# Side-chain replacements in a minibinder against archaeal transcription factor E

The target was transcription factor E from Archaea, or possibly one domain of it.

Target sequence: MASKTKIFNNSLVKGYLEDLAGLNAVKVAKSLPITKVKSEYDIAGDIKININKLRSILYKFYSKNLVLYNRQRDIKKGWYIYHWKFYPEKLVQQIVEDKEKEIKKLDSGRGDGDNQTYMCSSCRENFNFTQAFNNNFTCTNCAVALKLVDTKKLVNKANKERKRIEKEIVELKKLL

Starting binder sequence: GHHHHDDDDDDEEEAAFEAYMAETLADFLSMAENGDEDVNITVDEAYQIYAFMYAMARPGGDDDEWNQFNQ

The two are predicted to dock like this:
Amino acid sequence: MASKTKIFNNSLVKGYLEDLAGLNAVKVAKSLPITKVKSEYDIAGDIKININKLRSILYKFYSKNLVLYNRQRDIKKGWYIYHWKFYPEKLVQQIVEDKEKEIKKLDSGRGDGDNQTYMCSSCRENFNFTQAFNNNFTCTNCAVALKLVDTKKLVNKANKERKRIEKEIVELKKLL
Amino acid sequence: GHHHHDDDDDDEEEAAFEAYMAETLADFLSMAENGDEDVNITVDEAYQIYAFMYAMARPGGDDDEWNQFNQ
């Protein structure tokens, strides 16, 4: 596995974290230990962030299984304080999984390769001929009229995007 | 110490905890309603984070528990 520093300096990793938990997400992730745990108060103090903003970011990391916690009683306060650690390898694996799902959506969204692909210009969702016909050539979500799409141009665009995502996955797997 | 009765210490601790958690919830709701650029949470998420913290931070809970992955 690549070092913690190499993982968190990777642009794809930074982008994922910022999309997940906002502008402070990378700073928070870098401040978390990977072998021991660190209290919420110590993390907040070290990076100078409001404790409740930190907790919101940690909860988003938790929702993606990127962190573990335990709780330890604070003798002064008498209630429990969360201590956290980060799993960088799980983070990279999660990004790869998300990108693999993106590829599956690209493959299913291309249609069968004729000129009968229709698109909503409002939400950009694609429909095959049967779907479009069954809803009178209007978008099921937006009720806007669908437009016929040049299937060859659509397939070429999807193939270029697929190649880009495949290269990103290869780069991310080098961090594992 | 500054406290002389065990009963009073327990009540004071619980009251302080409840006051702290009320302030904490107010902060989460303010972040959700005001659209804080640093943190993007919804009102529903604010309550979810609050409930998570309350359940695990309250006095008298289990000591030194670890969250398991993939549950």

All structures and binding effects described here were computed, and none was measured.

## Mutant 1

The binder mutant p.Phe17Tyr/p.Ile41Lys ranked lower than the starting design, which remained the parent sequence. In the binder's first helix, Tyr17 lay against target Trp79 as phenylalanine had. Loop residue Ile41 had grazed target Ser56 and Lys60, whereas lysine found no lasting partner. Nearby, binder Asp38 lost its salt bridge to target Lys53, and binder Asn40 its backbone hydrogen bond to target Lys60. A positive charge may have been unwelcome near these lysines.

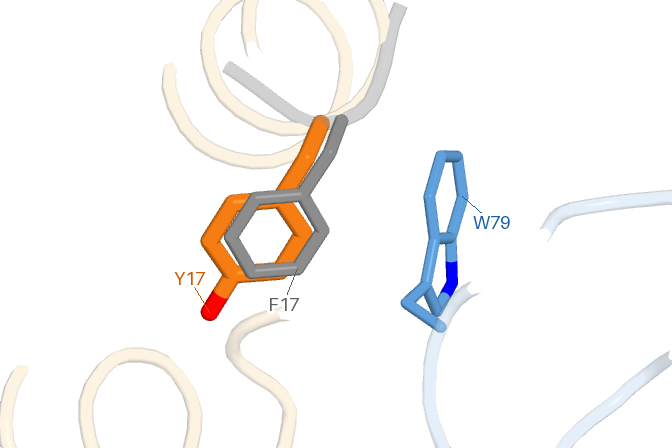
Close-up of p.Phe17Tyr, with the old side chain in gray, the new one in orange and target Trp79 in blue. Throughout, dashed lines are the polar contacts of just the one model drawn; a bond that most other predictions lack is treated as absent in the text.

## Mutant 2

With p.Met56Trp/p.Gln68Lys, predicted binding was reduced, and the parent sequence stood. Met56, in the binder's second helix, had fitted against target Arg71 and Tyr82. Tryptophan kept the Tyr82 contact and the backbone hydrogen bond to Arg71 but lost the packing against that arginine, perhaps because a rigid ring adapts less readily than methionine. Binder position 68 made no lasting contact in either form.

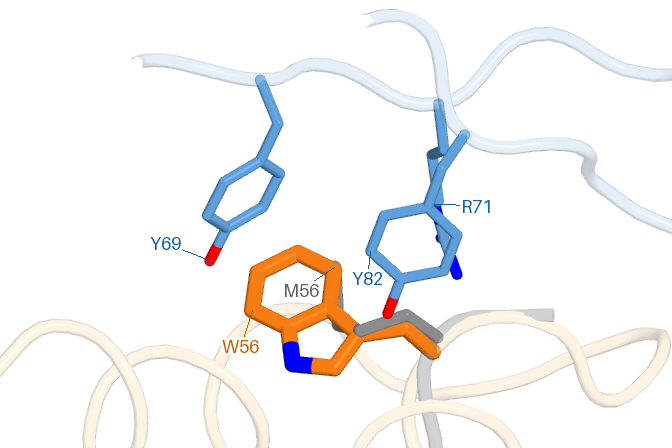
The p.Met56Trp replacement beside target Tyr69, Arg71 and Tyr82.

## Mutant 3

The mutant p.Phe28Lys/p.Met56Val/p.Asp62Asn ranked far lower and was dropped. In the parent sequence, Phe28 of the first helix had rested on target Asn52 and Arg55, while Met56 and Asp62 had engaged target Arg71. The mutant could not be placed reliably, so its contacts were unknown. Putting lysine beside an arginine and shortening residue 56 were both plausible liabilities.

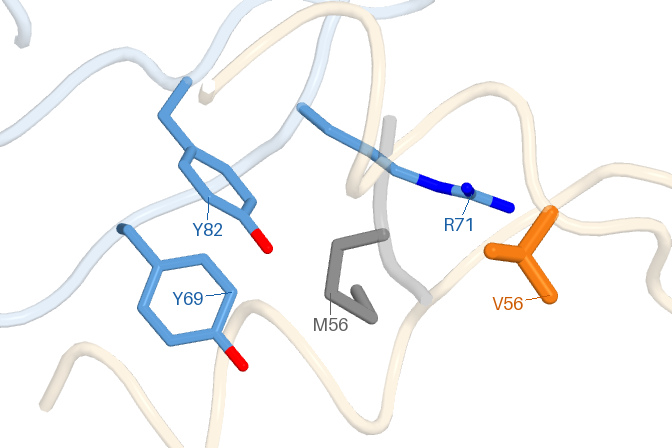
The p.Met56Val replacement, laid onto the earlier design's pose, with target Tyr69, Arg71 and Tyr82.

## Mutant 4

The combination p.Ala16Met/p.Asp38Asn/p.Gly61Glu was computed to be unfavorable and was not kept. Neutralizing binder loop residue 38 exchanged a salt bridge to target Lys53 for contact with target Asn24. In the binder, Met16 only brushed target Trp79, against which alanine had sat snugly, and Glu61 lost glycine's backbone hydrogen bond to target Tyr80. Any of these losses could have mattered.

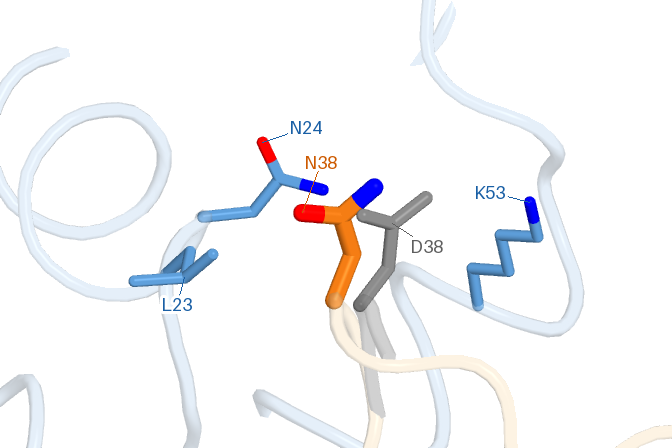
The p.Asp38Asn replacement near target Leu23, Asn24 and Lys53.

## Mutant 5

For p.Glu13Ser/p.Trp66Asn/p.Asn67Met, predicted binding was essentially unchanged, and the parent sequence was retained. Binder Glu13 had formed a salt bridge with target Arg73. In the binder's tail, Trp66 had covered target Val37, Leu68, Tyr69, Asn70 and Lys85, and Asn67 had paired backbone to backbone with target Tyr69. All the replacements made only glancing contacts, suggesting that these extensive interactions had contributed little.

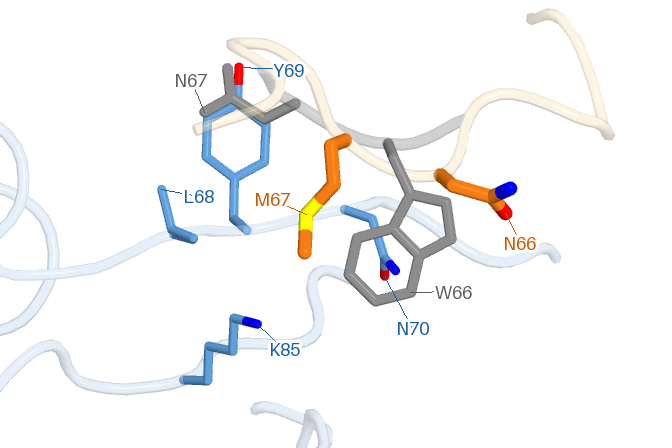
The p.Trp66Asn/p.Asn67Met replacements, with the old binder laid onto the new pose, near target Leu68, Tyr69, Asn70 and Lys85.

## Mutant 6

The mutant p.Asp36Ser/p.Met56Phe/p.Pro59Trp was predicted to bind worse and was set aside. Binder Phe56 spread across target Tyr69, Asn70, Arg71 and Tyr82 but lost the backbone hydrogen bond to Arg71. In the binder's loops, Ser36 gave up the salt bridge to target Lys53, and Trp59 abandoned proline's contact with target Trp79. The broader aromatic packing apparently did not compensate.

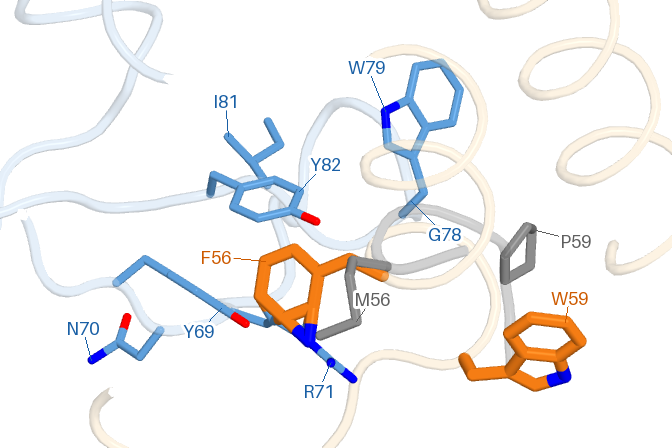
The p.Met56Phe/p.Pro59Trp replacements among target residues including Tyr69, Arg71, Trp79 and Tyr82.

## Mutant 7

With p.Phe17Lys/p.Glu37Tyr/p.Phe52Lys, predicted binding was greatly reduced, leaving the parent sequence in place. Phe52, in the binder's second helix, had nestled among target Tyr59, Tyr62, Tyr69, Tyr82 and Trp84; lysine reached only Tyr59. Binder Lys17 still met target Trp79 but brought a like charge close to target Arg73. Lost aromatic packing and repulsion probably outweighed the new contacts of binder Tyr37 with target Asn50 and Lys53.

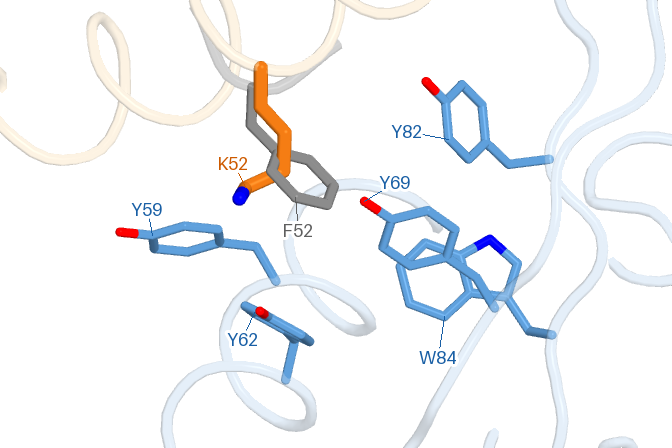
The p.Phe52Lys replacement with target Tyr59, Tyr62, Tyr69, Tyr82 and Trp84.

## Mutant 8

The mutant p.Tyr20Leu/p.Met53Trp/p.Asn70Leu ranked lower and was not carried forward. In the binder's second helix, Met53 had leaned on target Arg55, and tryptophan extended this contact to target Glu40, Tyr82 and Trp84. Binder Leu20 stayed against target Trp79 but could not reproduce tyrosine's hydrogen bonds to target Tyr41 and Arg55, a loss that may have masked any gain. Binder position 70 remained peripheral.

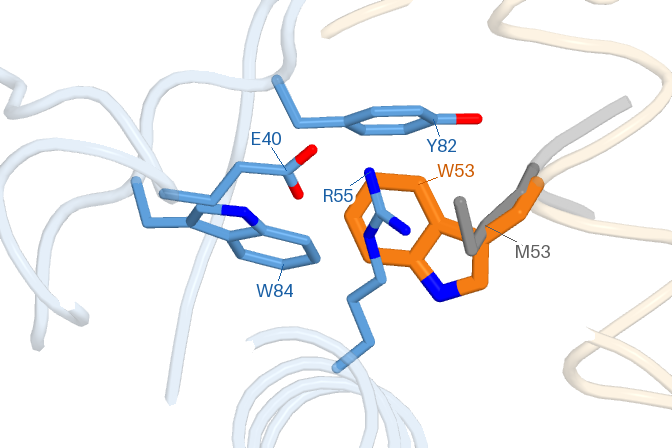
The p.Met53Trp replacement with target Glu40, Arg55, Tyr82 and Trp84.

## Mutant 9

The replacements p.Met56Ile/p.Ala57Glu/p.Asp64Met were computed to be unfavorable and were discarded. The binder shifted, and none of the new residues held a contact. Gone were the interactions of binder Met56 with target Arg71 and Tyr82, and the backbone pairing of binder Ala57 with target Tyr80. The end of the second helix may have fitted poorly with a branched residue followed by a larger, charged one.

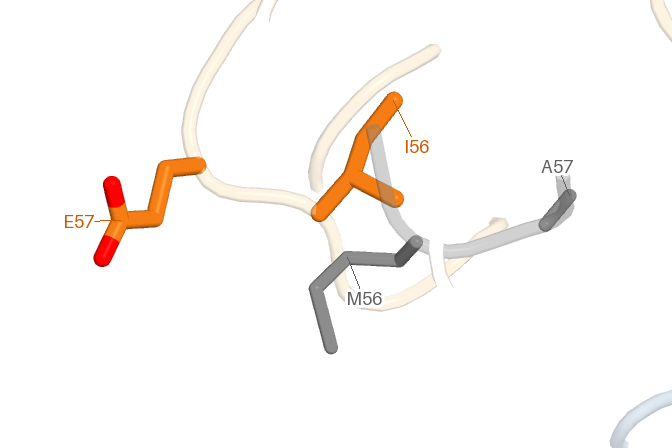
The p.Met56Ile/p.Ala57Glu replacements, with the old binder laid onto the new pose and no target residue close enough to be drawn.

## Mutant 10

The pair p.Ile41Ser/p.Phe52Tyr was predicted to bind much worse, so the parent sequence stayed. Binder Ser41 remained as marginal as isoleucine. Binder Tyr52 gained a hydrogen bond to target Tyr69 and still met target Tyr59 and Tyr62, but no longer engaged target Tyr82 or Trp84. The added hydroxyl may have displaced the ring within this aromatic cluster, although its effect was not isolated.

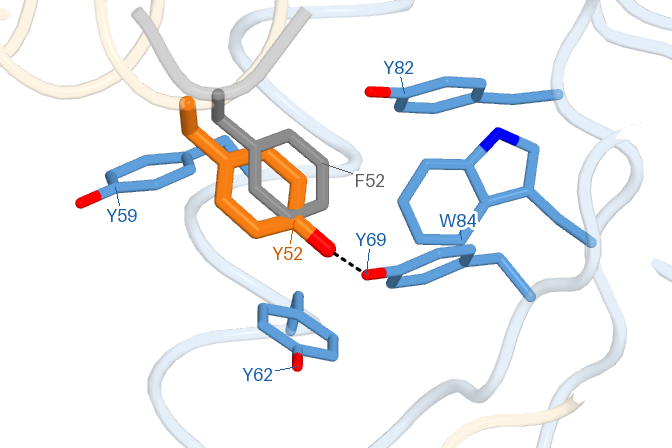
The p.Phe52Tyr replacement among target Tyr59, Tyr62, Tyr69, Tyr82 and Trp84.

## Mutant 11

For p.Ala16Met/p.Glu45Phe/p.Gln68Tyr, predicted binding was reduced, and the mutant was dropped. Glu45, in the binder's second helix, had formed a salt bridge with target Lys60. Phenylalanine lay against that lysine and target Tyr59, but offered no complementary charge, a possible cost. Binder Met16 again loosened the contact with target Trp79, and binder Tyr68 found no partner.

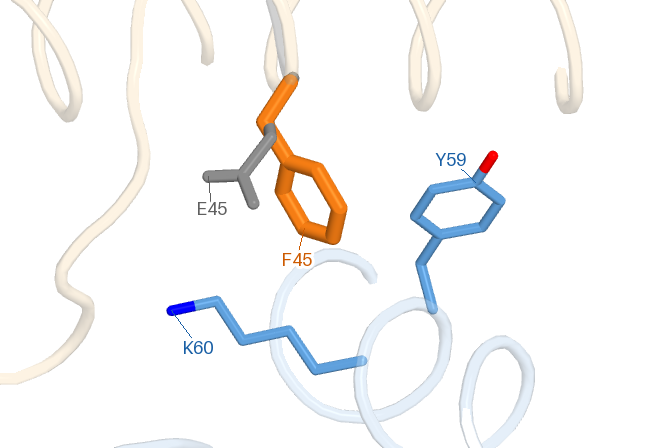
The p.Glu45Phe replacement beside target Tyr59 and Lys60.

## Mutant 12

The mutant p.Met53Trp/p.Asp62Thr ranked higher and became the parent sequence. Where methionine had met only target Arg55, binder Trp53 also reached target Glu40, Leu58 and Trp84, and it hydrogen-bonded to the Arg55 backbone. The large indole, with its hydrogen-bond donor, appeared to suit this site, and binder Tyr20 was now intact, unlike in mutant 8.

Binder Thr62 lost aspartate's backbone hydrogen bond to target Arg71, as did binder Met56. Elsewhere, binder Glu37 and Asp38 gained backbone pairing with target Leu23 and Asn24. The credit could not be divided between the replacements.

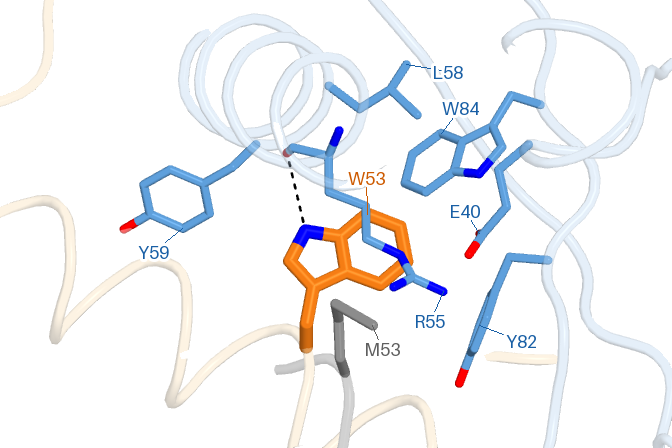
The p.Met53Trp replacement with target residues including Glu40, Arg55, Leu58 and Trp84.

## Mutant 13

With p.Val39Glu/p.Pro59Trp, predicted binding stayed about level with that of the new parent sequence, which was kept. Binder loop residue Val39 had rested on target Lys53, Ser56 and Ile57; glutamate instead hydrogen-bonded to target Asn24. Binder Trp59 lost proline's contact with target Trp79. The salt bridge from binder Asp36 and the newly gained backbone pairing also disappeared. The contacts did not explain why so much was tolerated.

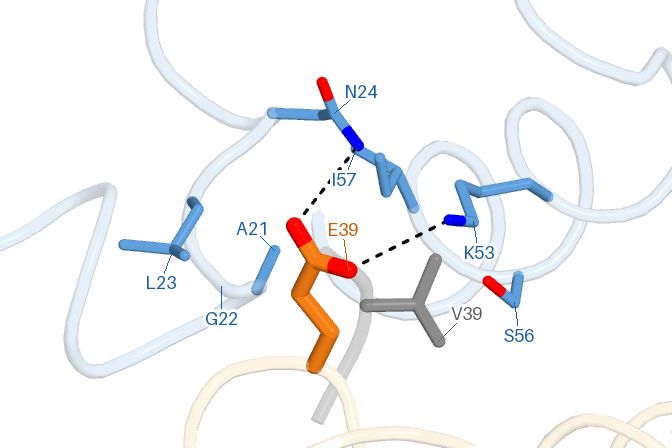
The p.Val39Glu replacement near target residues including Asn24, Lys53, Ser56 and Ile57.

## Mutant 14

The mutant p.Phe52Leu/p.Pro59Asn ranked far lower and was rejected. Binder Leu52 kept contact with target Tyr59 but lost Tyr62, while neighboring binder Trp53 lost target Leu58 and its hydrogen bond to the target Arg55 backbone. Binder Asn59 left target Trp79. Since mutant 13 had tolerated losing the proline, position 52 was the likelier cause: a smaller, nonaromatic side chain seemed insufficient there.

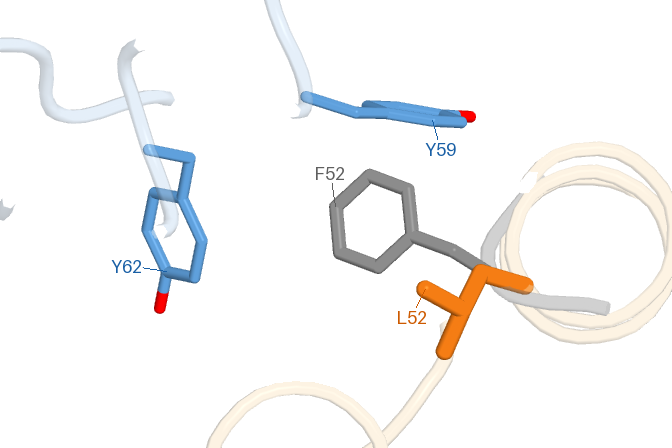
The p.Phe52Leu replacement beside target Tyr59 and Tyr62.

## Mutant 15

The loop replacements p.Glu37Arg/p.Asn40Gln were predicted to worsen binding and were not adopted. Binder Gln40 settled against target Gly22, but binder Arg37 lost glutamate's packing and backbone pairing with target Leu23. Binder Asp38 also came away from target Leu23 and Asn24. Charge reversal may have unsettled this acidic loop, though similar backbone losses had been tolerated in mutant 13.

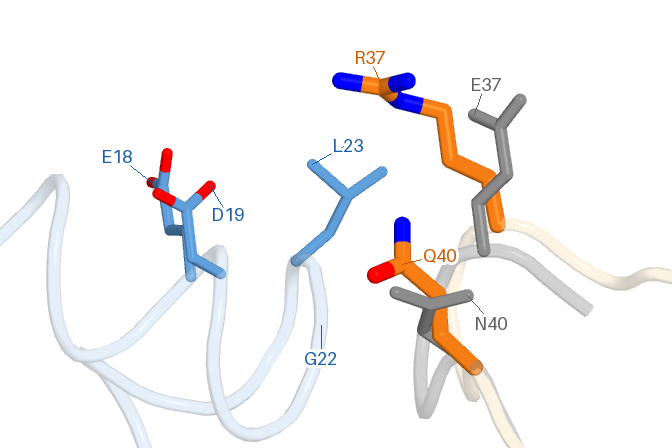
The p.Glu37Arg/p.Asn40Gln replacements near target Glu18, Asp19, Gly22 and Leu23.

## Mutant 16

For p.Trp53Met/p.Ala57Ser/p.Trp66Phe, predicted binding was reduced, and the parent sequence stood. Restoring methionine shrank the contacts of binder residue 53 to target Arg55 alone, and the binder's loop lost its pairing with target Leu23. Binder Ser57 recovered the backbone hydrogen bond to target Tyr80 that alanine no longer made in this parent sequence, while binder Phe66 merely skimmed target Asn70. Removing the indole at 53 was the most plausible cost.

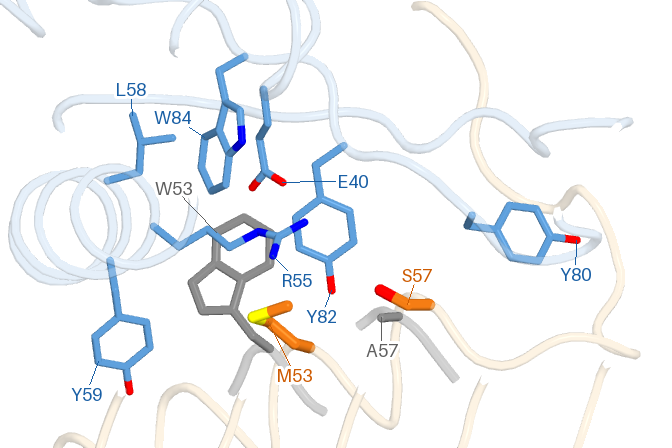
The p.Trp53Met/p.Ala57Ser replacements with target residues including Arg55, Leu58, Tyr80 and Trp84.

## Mutant 17

The combination p.Trp53Met/p.Ala57Pro/p.Pro59Lys was computed to be strongly unfavorable and was discarded. Binder Met53 again reached only target Arg55, and binder Lys59 lost proline's contact with target Trp79. Binder Pro57 lay against target Tyr80, but proline lacks a backbone NH and may have distorted the end of the helix, compounding the loss of tryptophan.

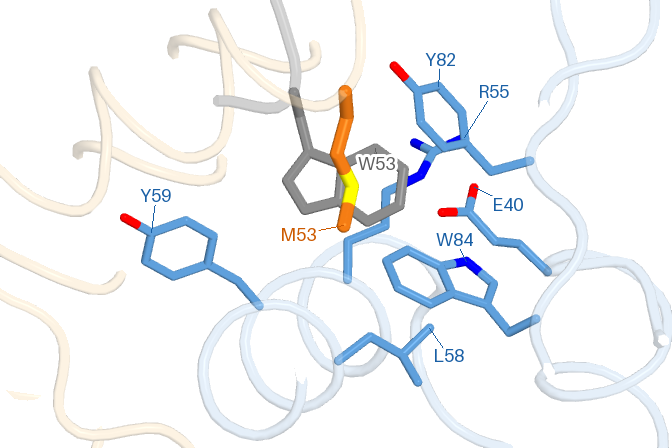
The p.Trp53Met replacement near target residues including Glu40, Arg55, Leu58 and Trp84.

## Mutant 18

With p.Glu13Ile/p.Ala57Ser/p.Trp66Val, predicted binding was improved, and the mutant became the parent sequence. Binder Glu13 had by then only grazed target Gly78 and Trp79; isoleucine set a nonpolar surface against Gly78. Binder Ser57 again paired with the target Tyr80 backbone, this time with binder Trp53 present. Binder Val66 gave up contact with target Asn70, consistent with the tolerance seen in mutant 5. No single replacement could be credited.

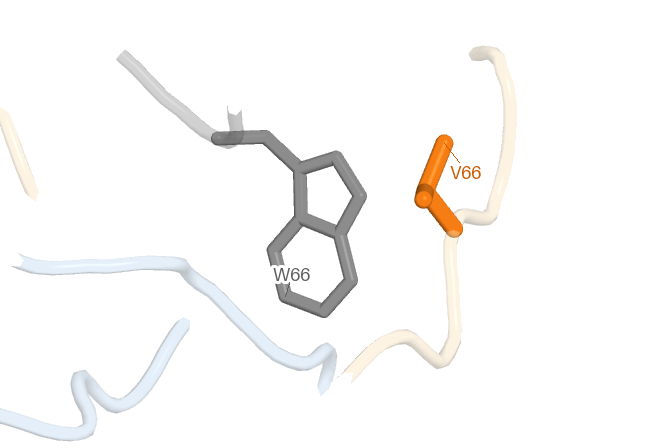
The p.Trp66Val replacement, with the old binder laid onto the new pose and no target residue close enough to be drawn.

## The resulting design and the target's preferences

Mutant 18 was the best design overall. It carried p.Glu13Ile/p.Met53Trp/p.Ala57Ser/p.Asp62Thr/p.Trp66Val, ranked far higher than the starting design, and had a confidently predicted interface.

Final binder sequence: GHHHHDDDDDDEIEAAFEAYMAETLADFLSMAENGDEDVNITVDEAYQIYAFWYAMSRPGGTDDEVNQFNQ

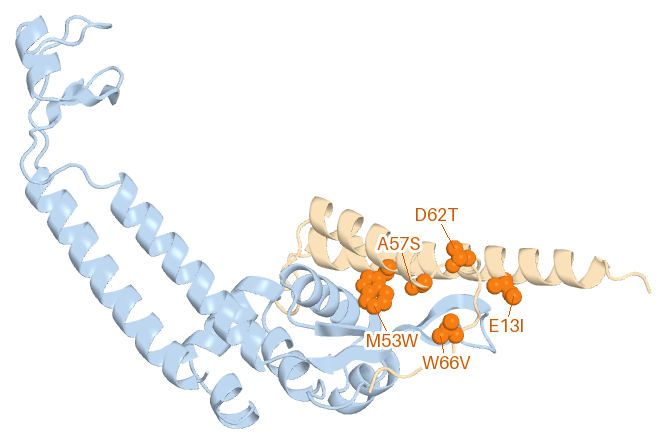
The whole final complex, with the target in pale blue, the binder in pale orange and the side chains that differ from the start as orange spheres.

Because replacements came in groups, the preferences at single positions remained inferences. In the binder's second helix, the predictions favored phenylalanine at 52 against target Tyr59 and Tyr62, tryptophan at 53 against target Arg55, Leu58 and Trp84, and flexible methionine at 56 beside target Tyr82. They also favored a small residue at 57, with its backbone paired to target Tyr80.

In the first helix, the favored design placed binder Ile13 against target Gly78 and binder Ala16, Phe17 and Tyr20 around target Trp79, with Tyr20 also hydrogen-bonding to target Arg55. Binder Asp27, Phe28 and Met31 covered target Asn52. Acidic side chains at binder positions 36 and 38 complemented target Lys53, and one at 45 complemented target Lys60. The tail needed no large aromatic residue at 66.

The predictions disfavored mutants that put positive charge near the target's lysines and arginines, bulky or charged residues or proline at binder position 57, or branched or aromatic residues at 56. Most consistently, every mutant that replaced binder Phe52, even with tyrosine or leucine, was predicted to bind much worse.